Editing a minibinder against a cold-shock protein

The target is a cold-shock protein from Planococcaceae.

Target sequence: MSDEVLSGEGKVKWFDGDKGYGYITAPDGEEFFVETISINMDLGVLVPGQEVKFNIVEGNPERERIATNVTMKF

Starting binder: PDIKEMKRVIEEIKRLLREHPKEGYTPEVRELIHRLVRLFEKNGVSVSIDEDLSREEVIMVVENSELMVDFLEKNQ

Here is the predicted structure of the unmutated complex.
């Protein structure tokens, strides 16, 4: 059975490099939580307005879903 | 350094888009975008690229790239 990884795209709403987290807004308006550890770039930060691709982790059902493996979208 | 080259590549993409308003992801634009990807990756920015892009998506690539270059320039 093949494993399907949930993925998404969106724009960085904001990212606080000092606190190490931020949010990405998908085209449907859903906001995804993102932490520094989940950024798949040595740069280790995101820039507001940046288009990104990411994998989705459901995590805690009472919270927003989590973006992982975040990269710059071309 | 790389920031100046990133800017040169971005400006060339913008020039091609202006001079050819009904074109988008031509072989020349593709070459420039792939060069830009390599420059970003060299500087710690991992990029996911689709195989085909519409003209509108190329414009978004330019805008996304300009945001990142501005950030790198101000923080390097």
């Amino acid at each position: 059975m093949s494993d399907e990884v949930l993925s998404g795209e969106g724009k960085v709403k904001w990212f606080d490099g000092d606190k190490g987290y931020g949010y990405i807004t998908a085209p449907d308006g859903e906001e995804f939580f993102v932490e520094t550890i989940s950024i798949n770039m040595d740069l280790g930060v995101l820039v507001p307005g940046q288009e990104v691709k990411f994998n989705i982790v459901e995590g805690n059902p009472e919270r927003e879903r989590i973006a992982t493996n975040v990269t710059m979208k071309f | 350094p790389d920031i100046k080259e990133m800017k040169r590549v971005i400006e060339e993409i913008k020039r091609l888009l202006r001079e050819h308003p009904k074109e988008g992801y031509t072989p020349e634009v593709r070459e420039l975008i792939h060069r830009l990807v390599r420059l970003f990756e060299k500087n710690g920015v991992s990029v996911s690229i689709d195989e085909d892009l519409s003209r509108e998506e190329v414009i978004m690539v330019v805008e996304n790239s300009e945001l990142m270059v501005d950030f790198l320039e101000k923080n390097q």

All structures and binding outcomes here are computed predictions, not measurements.

Trial 1 makes the edits F40H+F71E, which are predicted to be detrimental as far as binding the target goes. In the binder's second helix, His40 keeps the phenylalanine's contacts with target Met72 and Phe74. In its third helix, Glu71 still meets target Val45 and Val47 but loses Leu43. Both edits put polar groups against greasy side chains, a likely cost. The starting binder remains the current lead.

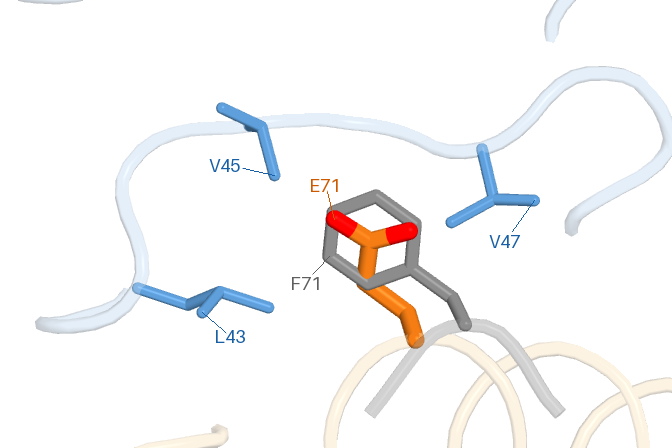
F71E beside target Leu43, Val45 and Val47, with the old side chain gray, the new one orange and target residues blue. Dashes in these pictures mark polar contacts in a single prediction; the text follows the consensus of the predictions, so the two can differ.

Trial 2 is I33V+S46D. Should it be adopted, the target is expected to be held more weakly. Binder Val33 still reaches target Phe74. Binder Asp46 gains contact with target Thr71 but lacks serine's hydrogen bond to the backbone of target Asn40, perhaps because a carboxylate has no hydrogen to donate.

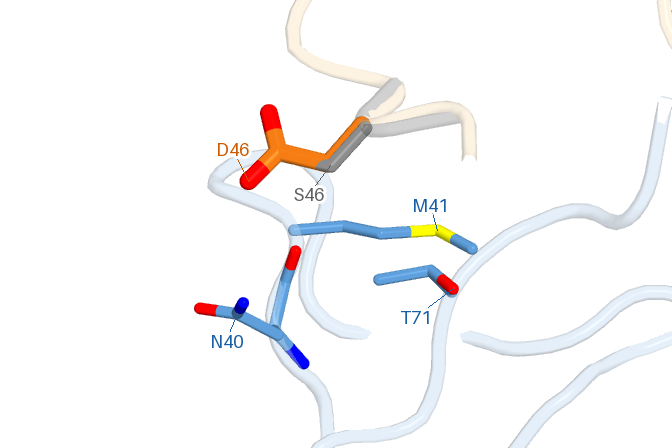
S46D with target Asn40, Met41 and Thr71.

In trial 3, the binder with V45M+F71W is predicted to bind far less avidly than the current lead. Binder Val45 normally rests against target Met41 and Met72, and binder Phe71 against the loop carrying target Leu43. Both replacements are larger, so crowding is plausible, but the variant has no reliable placement in which to check.

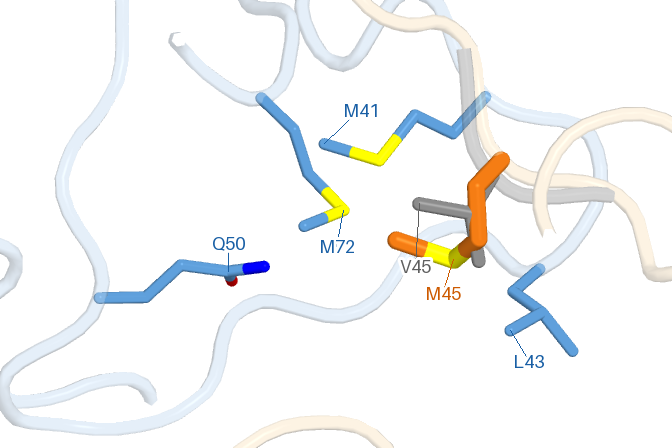
V45M with target Met41, Leu43, Gln50 and Met72.

Trial 4, N64R+F71V, greatly weakens predicted affinity. Binder Asn64 hydrogen-bonds to the backbone of target Glu51 and Lys73, an arrangement a long arginine may struggle to copy. Valine at binder position 71 also offers less surface than phenylalanine. The modeled complex is too uncertain to confirm either explanation.

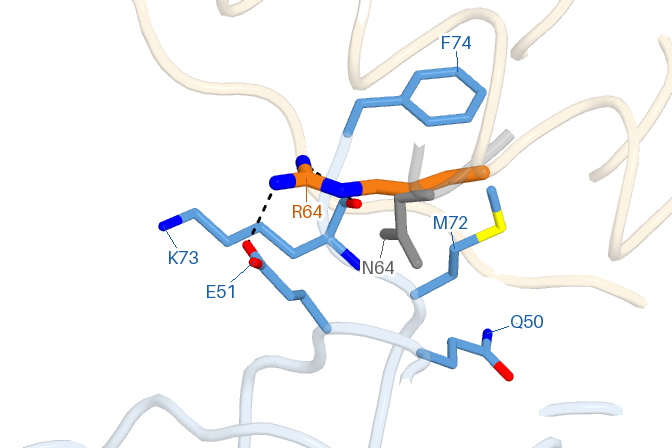
N64R with target Gln50, Glu51, Met72, Lys73 and Phe74.

Trial 5 brings S46A+F71L, and for target binding the pair is predicted to be beneficial. Binder Ala46 trades serine's side-chain hydrogen bond for a backbone-to-backbone one with target Asn40, while staying paired with target Met72. Binder Leu71 covers target Leu43, Val45 and Val47, as phenylalanine did. Nearby, binder Met68 shifts from target Leu43 and Val47 to Met41, and binder Asn75 picks up target Leu43. The smaller residues may let the surfaces settle together, though neither can be credited alone. Both edits enter the current lead.

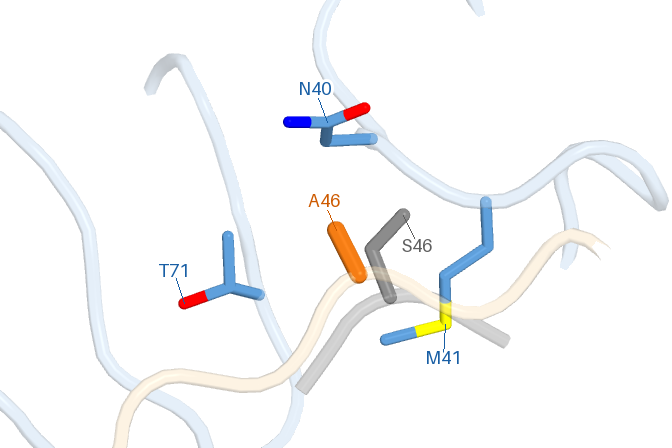
S46A with target Asn40, Met41 and Thr71.

Trial 6 tries A46S+L71H, with which the target is expected to be held more weakly. Binder Ser46 resumes its original contacts. Binder His71 touches only target Val47, leaving target Leu43 and Val45 behind. A polar ring is probably a poorer partner than leucine for this hydrophobic loop.

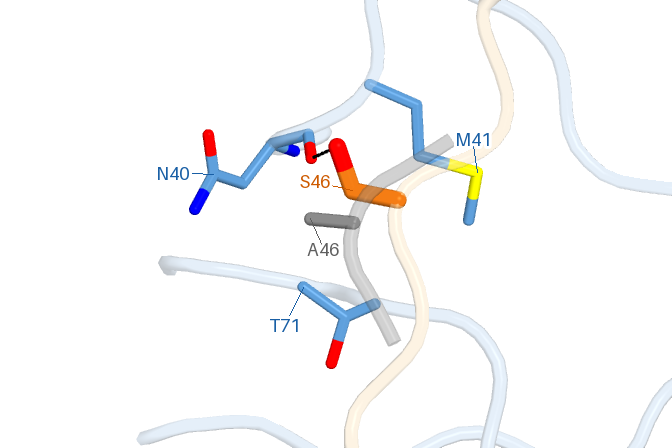
A46S with target Asn40, Met41 and Thr71.

In trial 7, the binder carrying L36I+S48Q is predicted to bind much less avidly than the current lead. Binder Leu36 lies against target Phe74, while binder Ser48, in the strand, hydrogen-bonds to target Thr71 and pairs with the backbone of target Met72 and Phe74. Glutamine may be too long for that role, although no dependable structure of this complex emerges.

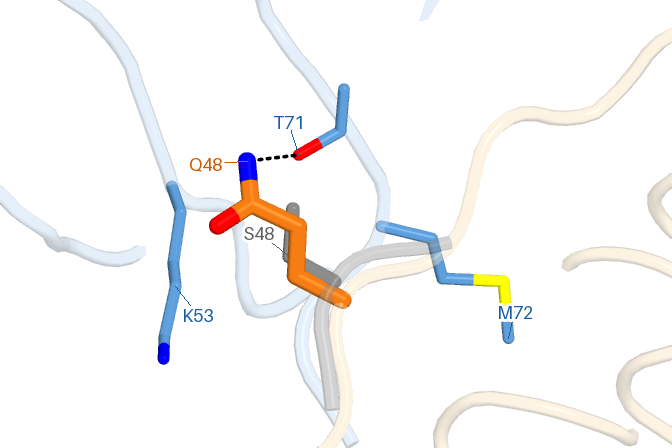
S48Q with target Lys53, Thr71 and Met72.

Trial 8, L53F+N64K, sharply lowers computed affinity. In a binder loop, Phe53 now rests on target Phe74, which leucine only grazed. Binder Lys64 forms a salt bridge with target Glu51 and bonds to the backbone of target Lys73 and Phe74. However, the asparagine's hydrogen bonds to target Gln50 and the Glu51 backbone disappear, and binder Met60 and Met68 lose some packing. The new contacts apparently cannot make up for the fit they displace.

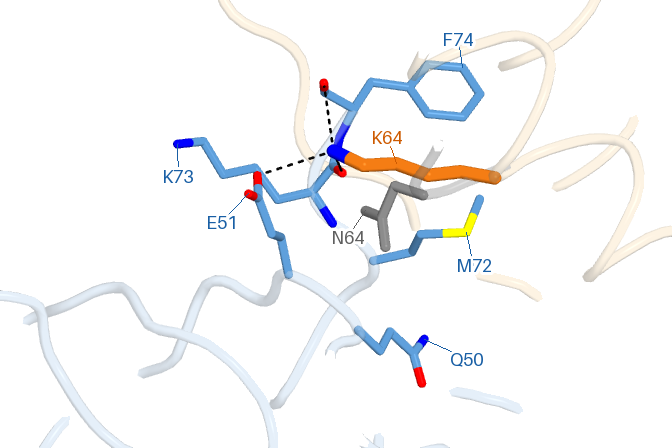
N64K with target Gln50, Glu51, Met72, Lys73 and Phe74.

Trial 9 is V37A+A46S, which is about neutral where predicted binding is concerned. Binder Ala37 still touches target Phe74. This time binder Ser46 keeps alanine's backbone pairing and adds a hydrogen bond to target Asn40. Serine thus seems tolerable, which suggests, without proving, that position 71 mattered more in trials 5 and 6. The current lead is unchanged.

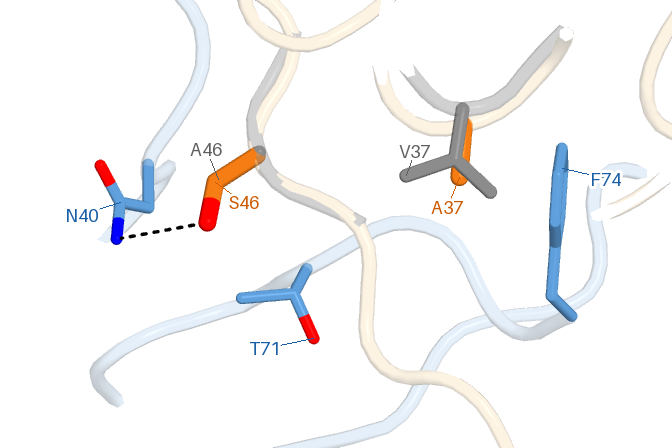
V37A+A46S with target Asn40, Thr71 and Phe74.

Trial 10 makes the single edit L71I. If it is adopted, the modeled hold on the target loosens. Binder Ile71 keeps target Val47 but loses target Leu43 and Val45, and binder Asn64 loses its hydrogen bonds to target Gln50. The two isomers are similarly greasy, so shape is the likely cause: isoleucine branches nearer the backbone and seems unable to spread across the same patch.

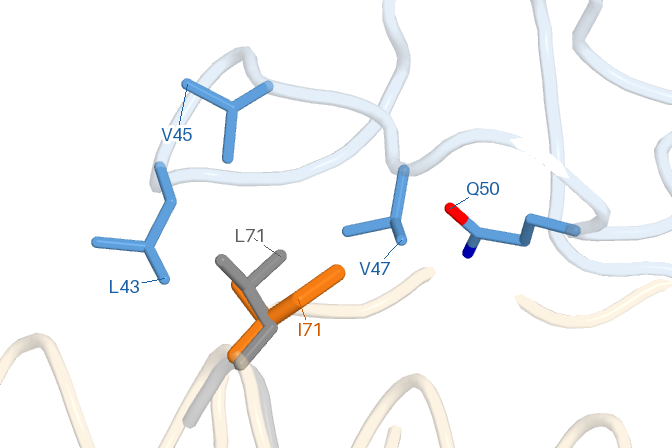
L71I with target Leu43, Val45, Val47 and Gln50.

In trial 11, the binder with I49K is predicted to bind more avidly than the current lead. This strand position lies against target Phe74 before and after, and lysine's long hydrocarbon stem can provide such packing. The contacts do not explain the gain. I49K is carried forward.

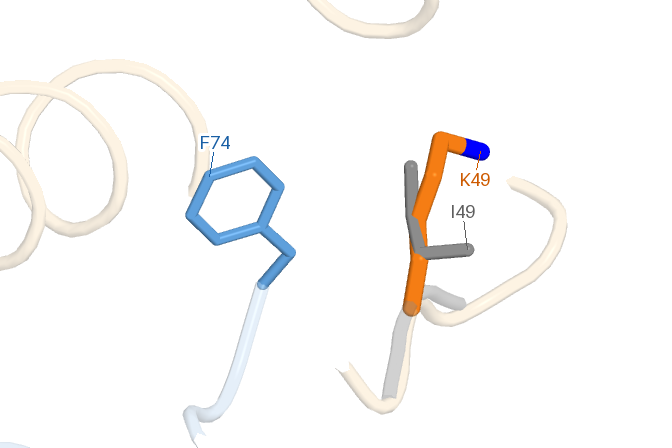
I49K with target Phe74.

Trial 12, P1S+S48T, improves predicted affinity. The binder's first residue makes no lasting target contact in either form. Binder Thr48 preserves serine's hydrogen bond to target Thr71, its packing against target Lys53 and its backbone pairing with target Met72 and Phe74. Threonine keeps the hydroxyl and generally favors strands, so it may steady this pairing, though the edits are not tested separately. Both join the current lead.

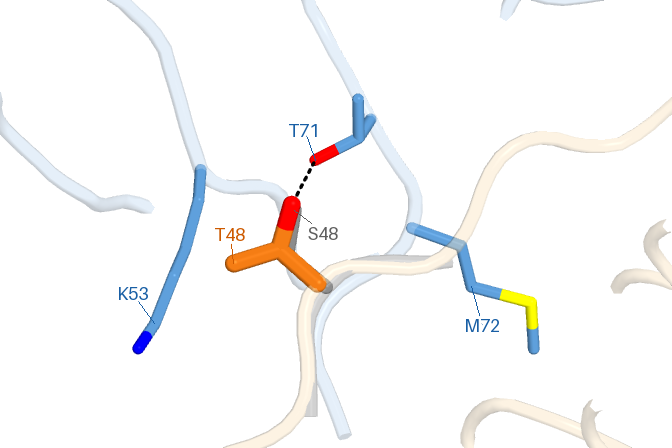
S48T with target Lys53, Thr71 and Met72.

Trial 13 introduces L67H, and in terms of predicted binding it is highly detrimental. Leu67, in the binder's third helix, sits against target Gly49, whereas histidine only brushes target Gly49 and Gln50. Glycine leaves its backbone open to close packing, and a rigid, polar ring may fit that surface poorly.

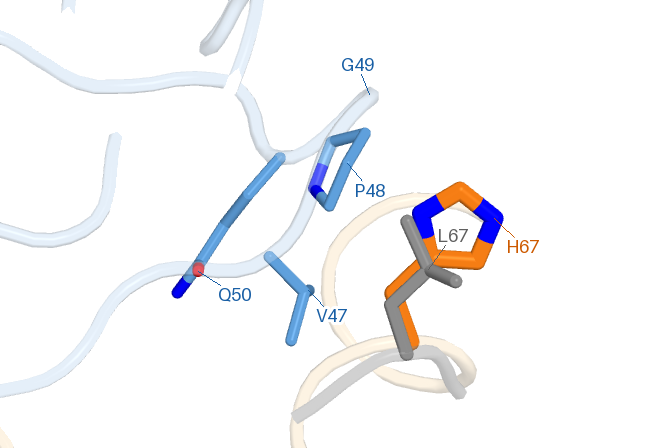
L67H with target Val47, Pro48, Gly49 and Gln50.

Trial 14 is V45W+A46T. Should these edits be made, the target is expected to be held far more weakly. Binder Val45 and Ala46 sit where the binder's backbone meets target Asn40 and Met72. Extra bulk could push the chains apart, but the variant cannot be positioned with confidence, so this remains a guess.

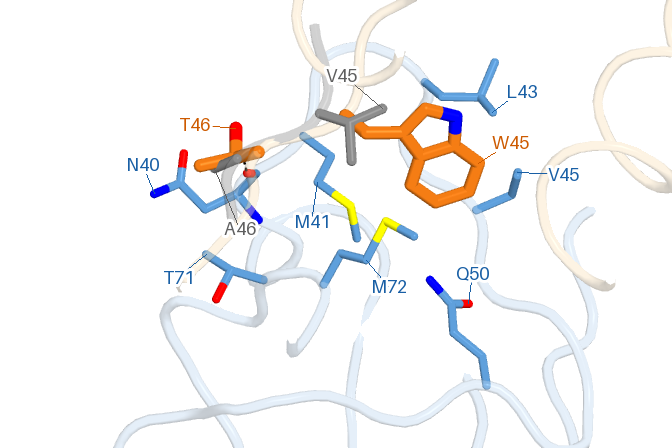
V45W+A46T with target residues including Asn40, Met41, Thr71 and Met72.

In trial 15, the binder with D50H+L53V is predicted to bind less avidly than the current lead. Binder His50 gains packing against target Lys53, Lys73 and Phe74, plus a backbone hydrogen bond to that phenylalanine, but gives up aspartate's salt bridge to target Lys53. Binder Val53 has no stable target contact, and binder Lys49 comes off target Phe74. The lost charge pair may be worth more than the added contacts.

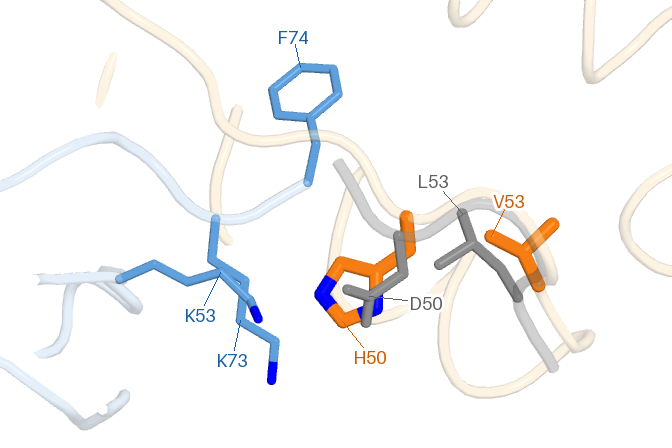
D50H+L53V with target Lys53, Lys73 and Phe74.

Trial 16, F40K+V47E, severely weakens computed affinity. Binder Phe40 and Val47 both press against target Met72 and Phe74. The variant's contacts cannot be read reliably, but burying charges in this hydrophobic center would probably be costly, since they must shed water to get there.

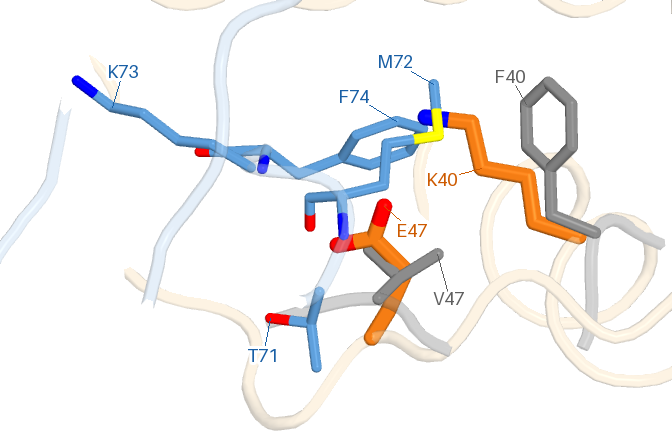
F40K+V47E, laid onto the earlier design's pose, with target Thr71, Met72, Lys73 and Phe74.

Trial 17 makes L36A+L67G, which is detrimental as far as modeled binding goes. Binder Ala36 still contacts target Phe74, though with less side chain to offer. Binder Gly67 loses target Gly49 and only skims target Val47 and Gln50. Thinner packing may be responsible, along with glycine's tendency to loosen a helix.

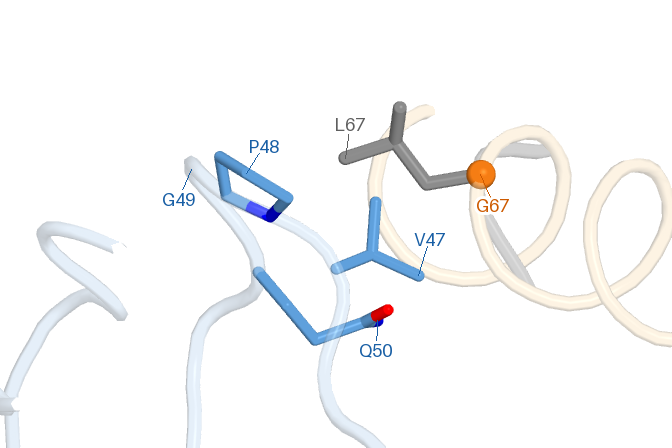
L67G with target Val47, Pro48, Gly49 and Gln50.

Trial 18 tries V45M+A46L, with which the predicted hold on the target is far weaker. No trustworthy arrangement of the two chains emerges. As in trial 14, larger side chains replace the compact binder residues facing target Asn40, Met41 and Met72, which again suggests limited room.

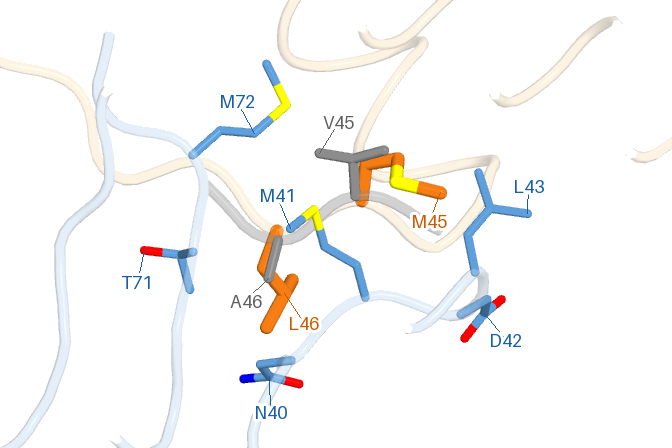
V45M+A46L with target residues including Asn40, Met41, Thr71 and Met72.

In trial 19, the binder with V45Y+L71Y is expected to bind far less avidly than the current lead. Both tyrosines keep their predecessors' partners, and binder Tyr45 adds target Leu43. Yet binder Ile33 and Leu36 lose target Phe74, and binder Phe40 loses target Met72. The added bulk may lever the binder's second helix away from the target.

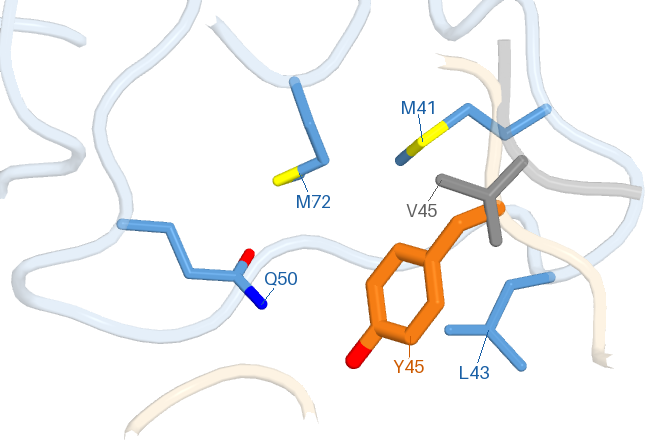
V45Y with target Met41, Leu43, Gln50 and Met72.

The best design overall comes from trial 12 and carries P1S+A46 in place of Ser46, together with S48T+I49K+F71L; written in full, its edits are P1S+S46A+S48T+I49K+F71L. It is predicted to bind far better than the starting binder, and its interface is modeled with confidence.

Final binder: SDIKEMKRVIEEIKRLLREHPKEGYTPEVRELIHRLVRLFEKNGVAVTKDEDLSREEVIMVVENSELMVDLLEKNQ

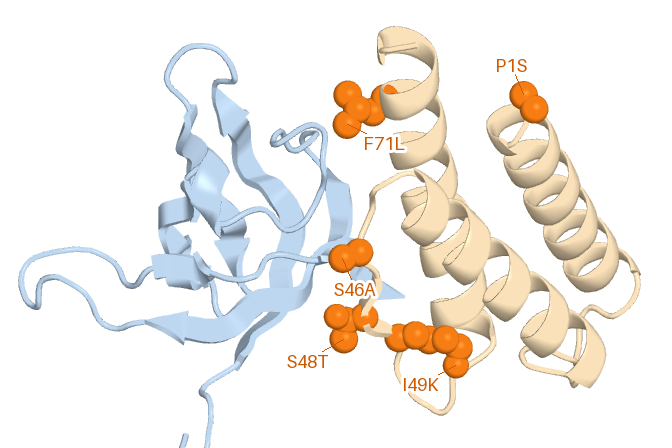
The final complex, with the target pale blue, the binder pale orange and side chains that differ from the start as orange spheres.

The predictions favor a binder that pairs its backbone with the target's last strand and surrounds target Met72 and Phe74 with hydrophobic side chains. Binder Ile33, Leu36, Val37, Phe40, Val47 and Val61 supply that enclosure. Alanine seems tolerated at position 37, while charging positions 40 and 47 together is strongly disfavored. Lysine is preferred to isoleucine at binder position 49, for reasons the contacts do not show.

Along the paired segment, the predictions favor compact binder residues: valine at 45, alanine or perhaps serine at 46, and a short hydroxyl-bearing side chain at 48, where threonine bonds to target Thr71. Every variant that enlarges position 45 fares far worse, although each also carries another edit. The favored polar contacts are binder Asp50 with target Lys53, and binder Asn64 with the backbone of target Glu51 and Lys73.

On the binder's third helix, the predictions favor leucine at 67, against target Gly49, and leucine at 71, spanning target Leu43, Val45 and Val47. They argue against polar replacements at these sites, and even against isoleucine at 71. They also argue against gaining a local contact at the expense of packing or hydrogen bonds elsewhere in the interface.